# A nanobody on the helical face of a DUF1289 protein

The surface covered by this nanobody was a helical face of a DUF1289 domain-containing protein from Gammaproteobacteria, where hydrophobic side chains lay among charged ones. All structures and outcomes here were computed, with each effect judged from a predicted interface and none measured.

Target sequence: MKPNATTAMEQLIEEVRFTIPFELPVSDLCSGICNGCSKKLIDFLDIEIGDWEQRLQQGEKPGLGDIEKLAKTSRKIYRVLQKNKLV

Starting nanobody: QVQLVESGGGSVQAGGSLRLSCAASGSTLFLPAMGWFRQAPGKEREGVAALNVDDGSTYYADSVKGRFTVSLDNAKNTVYLQMNSLKPEDTALYYCAATKRTGDGYLSPALYDYWGQGTQVTVSA

Numbering runs sequentially along each chain, without an antibody scheme. The starting design met target L12, E15, T19, A71, S74, R75, Y78 and R79, mainly through CDR1 and CDR2. Each trial was built on and compared with the reference, the best design up to that point.

## CDR1 and CDR2 on the helices

Trial 1 was L29Y+D54S. Binder L29 had rested against target L12, E15 and A71, with backbone hydrogen bonds to E15 and R75, while binder D54 formed a salt bridge with target R79. The predicted consequence was worse binding. The variant could not be placed reliably. Tyrosine may have been too bulky and serine lacked the charge for a salt bridge, but their effects could not be separated.

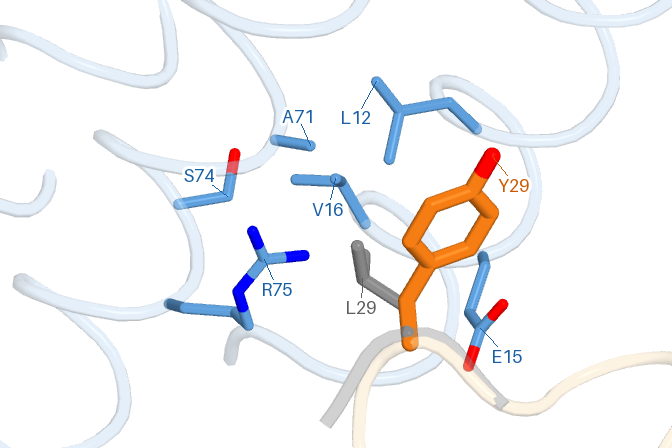
L29Y near target L12, E15, A71 and R75, with the old side chain gray, the new one orange and target residues blue. Each close-up shows one of several predicted models, with close polar atoms joined by dashes; a bond that most other predictions lack is treated as absent in the text.

Trial 2 combined T28E+L29I+D54F. The backbone of binder T28 had hydrogen-bonded to target E15, and binder L29 and D54 held the contacts just described. The expectation from modelling was weaker binding. No dependable pose emerged. Possible causes included a new negative charge near target E15, a reshaped side chain at binder 29 and the loss of the salt bridge.

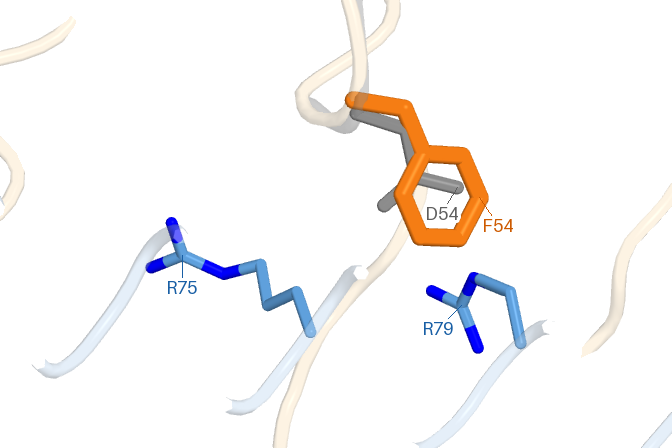
D54F near target R75 and R79, with the variant overlaid on the reference pose.

Trial 3 tested F30L. The ring of binder F30 had lain against target T19, S74, R75 and Y78, and its backbone hydrogen-bonded to R79. The nanobody carrying leucine underperformed the reference in predicted binding. Its placement was uncertain. Leucine is hydrophobic too, so the site probably needed the size or flat face of the ring as well.

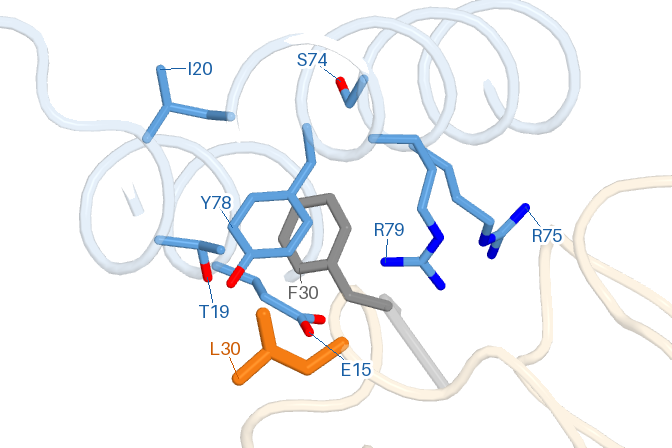
F30L among target T19, S74, R75, Y78 and R79.

## CDR3 and the CDR1 contacts

Trial 4 made T102I in CDR3, where the threonine had no lasting contact with the target. With this mutation, predicted binding improved. The isoleucine settled against target R79, Q82 and K83. These residues have polar tips on hydrocarbon stems, which plausibly suited a nonpolar neighbour. The T102I design became the reference.

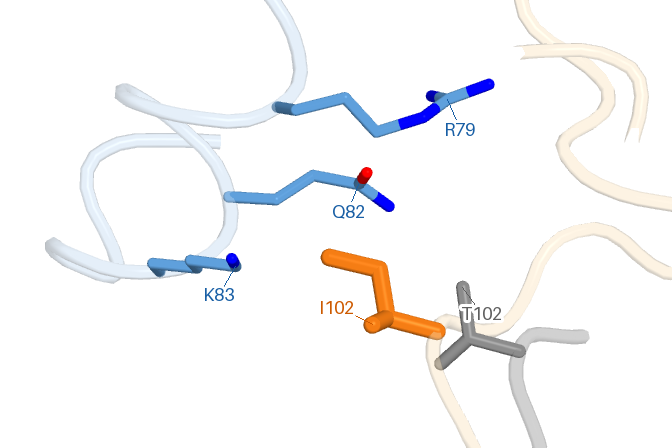
T102I beside target R79, Q82 and K83.

Trial 5 took L29I alone. Binder L29 still touched target L12, E15 and A71, with a backbone hydrogen bond to E15. The mutation was expected to weaken binding. The model found no trustworthy arrangement for the pair. Isoleucine matches leucine in size but branches closer to the backbone, which suggested that shape mattered here.

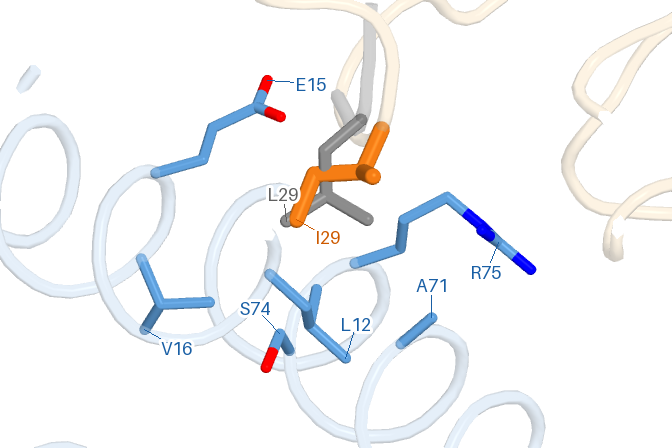
L29I near target L12, E15, A71 and R75.

Trial 6 introduced G105R at a CDR3 position with no steady hold on the target. This variant roughly matched the reference in predicted binding. The arginine found no regular partner either, which probably explained the indifference. The mutation was not kept.

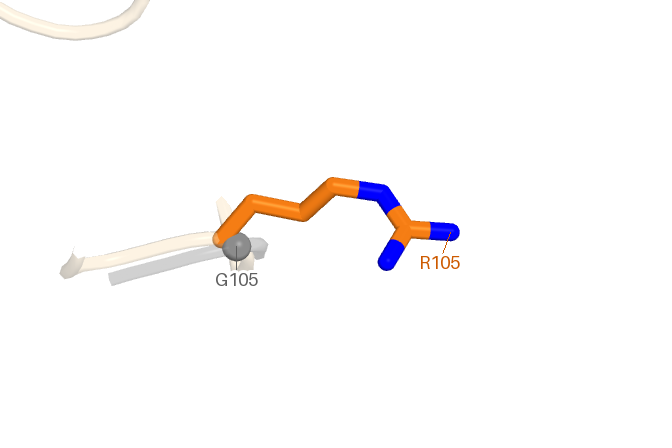
G105R, with no target residue close enough to be drawn.

Trial 7 was T28N+L29R+I102L. Binder T28 and L29 had bonded to target E15 through their backbones, L29 also touched L12 and A71, and binder I102 lay against target R79, Q82 and K83. Computed binding worsened greatly. No convincing complex formed. Arginine in the partly hydrophobic site of binder 29, near target R75, was a plausible cause, although the other mutations may have contributed.

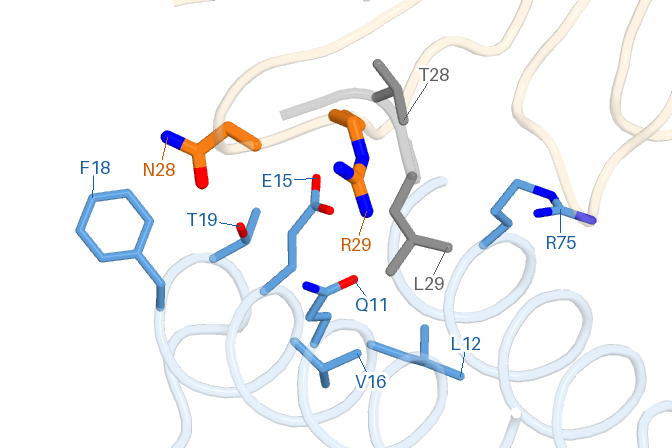
L29R and T28N near target L12, E15 and R75, with the variant overlaid on the reference pose.

Trial 8 tested F30D. In this reference, binder F30 touched target V16, T19, I20, S74, R75 and Y78, and its backbone bonded to R79. The forecast was for much weaker binding. The pose was unresolved. Like leucine, aspartate lacked the ring, and it presumably also paid for bringing a charge against nonpolar surface, despite the target arginines nearby.

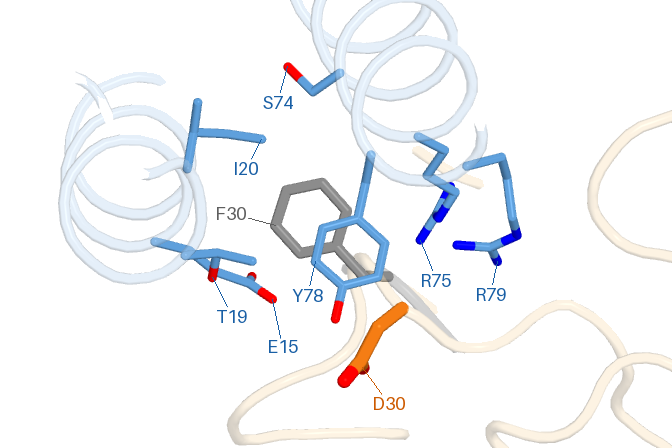
F30D among target T19, I20, S74, R75, Y78 and R79.

## CDR2 and the flanking loops

Trial 9 paired V53P+R101Q. Binder V53 had touched target R75 in the starting design, but in this reference neither it nor binder R101 made a steady contact. The double mutant outperformed the reference in predicted binding. P53 leaned on target R75, while Q101 stayed free. Binder framework N74 gained packing against target E68 and hydrogen bonds to E68 and R75. Meanwhile, target Q82 lost its packing with binder I102 and its hydrogen bond to the backbone of binder K100.

Proline may have stiffened CDR2 in a useful shape, and removing an arginine may have eased repulsion from this basic part of the target. Neither was tested alone, and both were carried into the new reference.

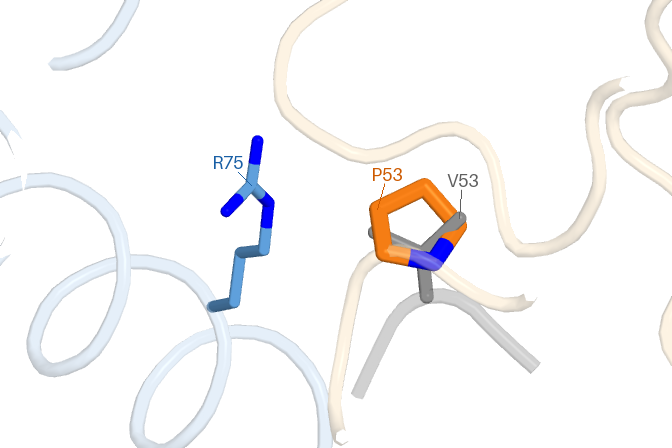
V53P beside target R75.

Trial 10 was G26E+F30L. Binder G26 had only grazed target E15, whereas binder F30 lay against target T19, I20, S74, R75 and Y78 and bonded to R79 through its backbone. The modelled result was far worse binding. The variant had no reliable placement. F30L had already been unfavorable alone, and a glutamate near target E15 may have added repulsion.

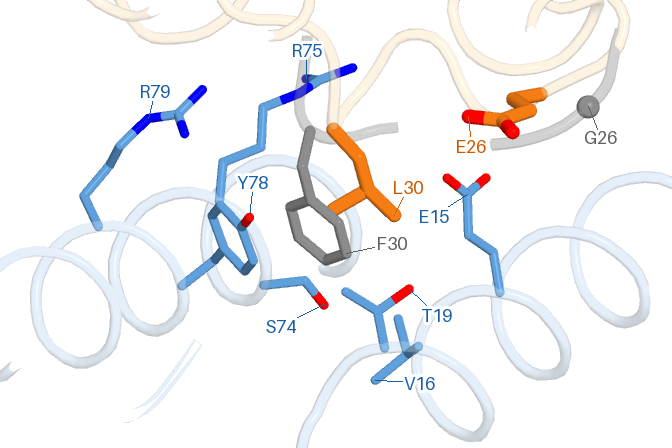
F30L and G26E near target E15, T19, R75 and Y78, with the variant overlaid on the reference pose.

Trial 11 combined G103S+G105R+L111N, all at CDR3 positions without lasting target contacts. The set was predicted to strengthen binding. None of the new residues engaged the target steadily, so contacts did not explain the gain. A change in loop conformation was possible. G105R had been neutral in an earlier background, but no single mutation could be credited here. All three entered the reference.

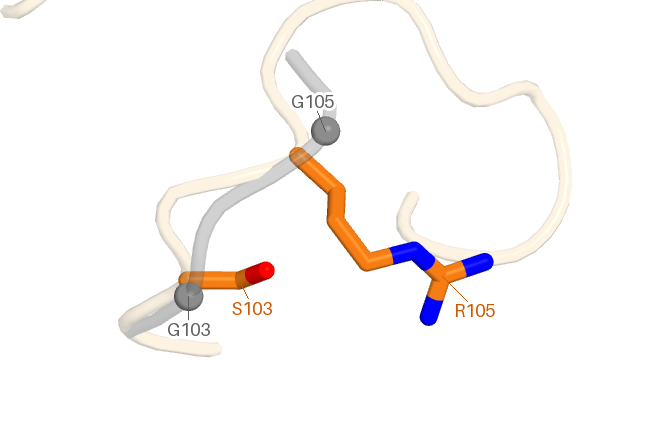
G103S and G105R, with no target residue close enough to be drawn.

## Around target R75 and R79

Trial 12 was P32D+P53E+K100L. Binder P32 had brushed target R79, binder P53 touched target R75 and bonded to it through the backbone, and binder K100 had no steady partner. This nanobody fell far below the reference in predicted binding. Its position on the target was uncertain. Acids near arginines might look attractive, but replacing both prolines may have loosened the loops, and K100L could also have contributed.

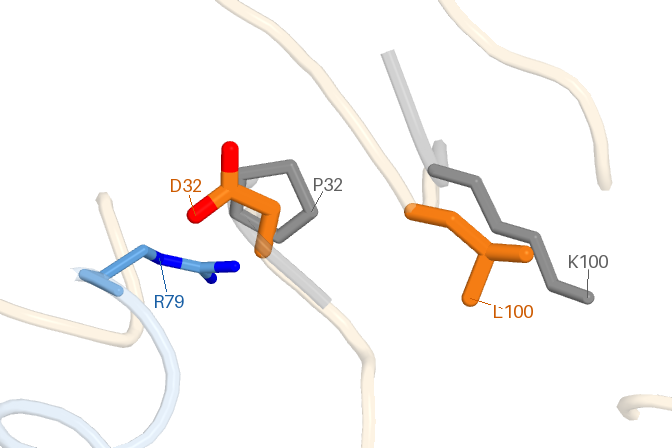
P32D and K100L near target R79, with the variant overlaid on the reference pose.

Trial 13 made P32Y alone, replacing the binder proline that lightly touched target R79. Predicted binding worsened sharply. No credible pose was found. So slight a contact hardly accounted for the loss. Since variants with aspartate and tyrosine both fared badly, proline probably helped set the shape of CDR1.

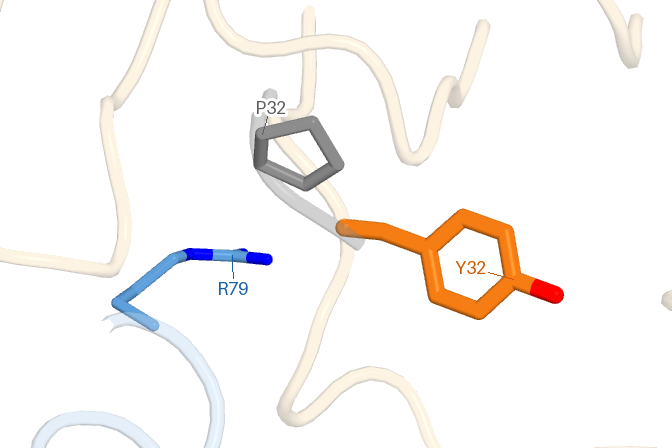
P32Y near target R79, with the variant overlaid on the reference pose.

Trial 14 paired L31I+I102D. Binder L31 had made only a glancing contact with target R79, as had binder I102 with target Q82. Binding was expected to be much weaker. The complex could not be modelled with confidence. Either altered branching in CDR1 or a charge replacing a hydrophobic residue in CDR3 could have been responsible.

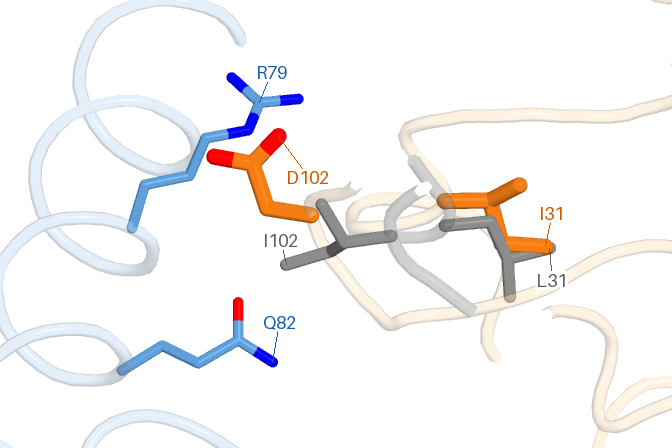
I102D and L31I near target R79 and Q82.

Trial 15 isolated L31I, at the binder position that skimmed target R79. The variant greatly underperformed the reference in predicted binding. I31 still only skimmed R79, but other contacts shifted. Binder P32 gained packing on target R79, and binder I102 on target Q82. Binder P53 and D54 lost their packing on target R75 and R79 respectively, and binder N74 lost its hydrogen bond to target E68.

Branching near the backbone may have reshaped CDR1 and tilted the nanobody away from its CDR2 contacts. Because L31I was so costly alone, the previous trial said little about I102D.

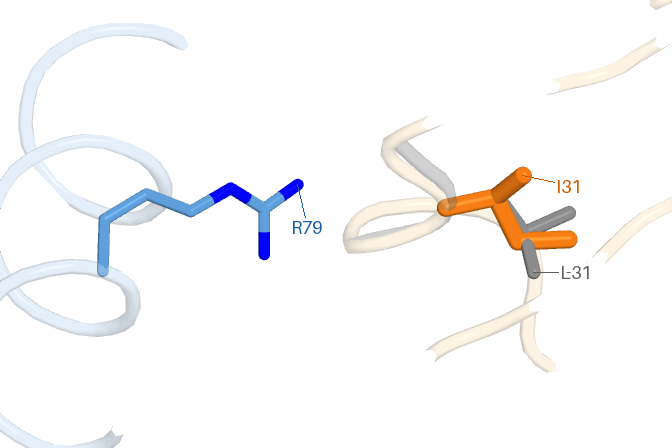
L31I beside target R79.

Trial 16 combined L29S+F30Y+I102N. Binder L29 had touched target L12, E15 and A71, binder F30 had touched target T19, S74, R75 and Y78, and both made backbone hydrogen bonds. Binder I102 just reached target Q82. The computed consequence was far worse binding. The model settled on no dependable pose. All three mutations added polarity, and serine also removed bulk, so hydrophobic packing probably suffered. Whether tyrosine alone would be tolerated remained unknown.

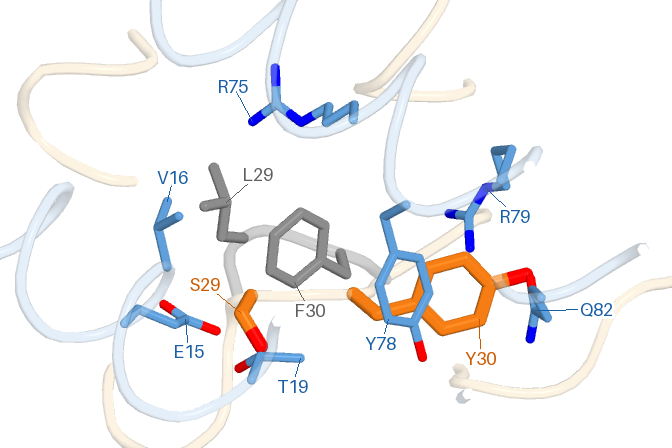
F30Y and L29S near target E15, T19, R75 and Y78, with the variant overlaid on the reference pose.

## The interface as a whole

The best design came from trial 11 and carried V53P+R101Q+T102I+G103S+G105R+L111N. Its predicted binding was far better than that of the start, although its modelled interface was only moderately confident.

Final nanobody: QVQLVESGGGSVQAGGSLRLSCAASGSTLFLPAMGWFRQAPGKEREGVAALNPDDGSTYYADSVKGRFTVSLDNAKNTVYLQMNSLKPEDTALYYCAATKQISDRYLSPANYDYWGQGTQVTVSA

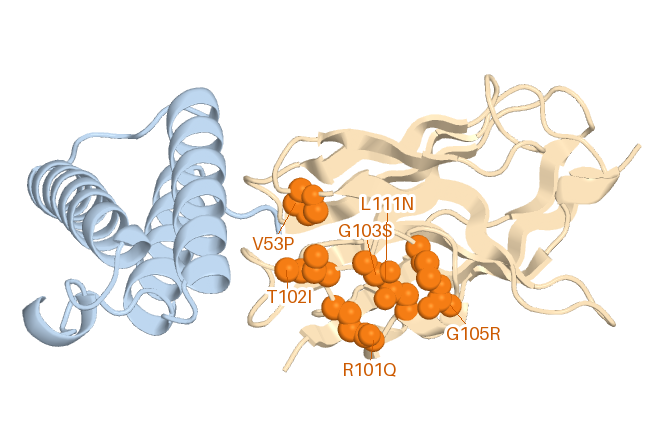
The final complex, with the target pale blue, the binder pale orange and side chains that differ from the start as orange spheres.

The predictions favored a binder that kept its CDR1 core: leucine at 29 against target L12, E15 and A71, and phenylalanine at 30 against target T19, S74, R75 and Y78. The backbone of binder residues 28 to 30 supplied hydrogen bonds to target E15, R75 and R79. Binder L31 and P32 hardly touched the target but appeared to support this arrangement.

Beside that core, the favored design placed binder P53 against target R75 and an acid, binder D54, against target R79, though neither position was varied alone. In the framework, N74 bonded to target E68 and R75, A75 touched target I67, and K76 lay against target K2 despite their like charges. Isoleucine was preferred to threonine at binder 102, although its contact later faded, and several CDR3 positions away from the target accepted polar residues.

The predictions argued against smaller or acidic replacements for binder F30, bulky tyrosine in place of binder P32, and new acids combined with the loss of loop prolines. Even exchanging leucine for isoleucine at binder 29 or 31 was predicted to weaken binding.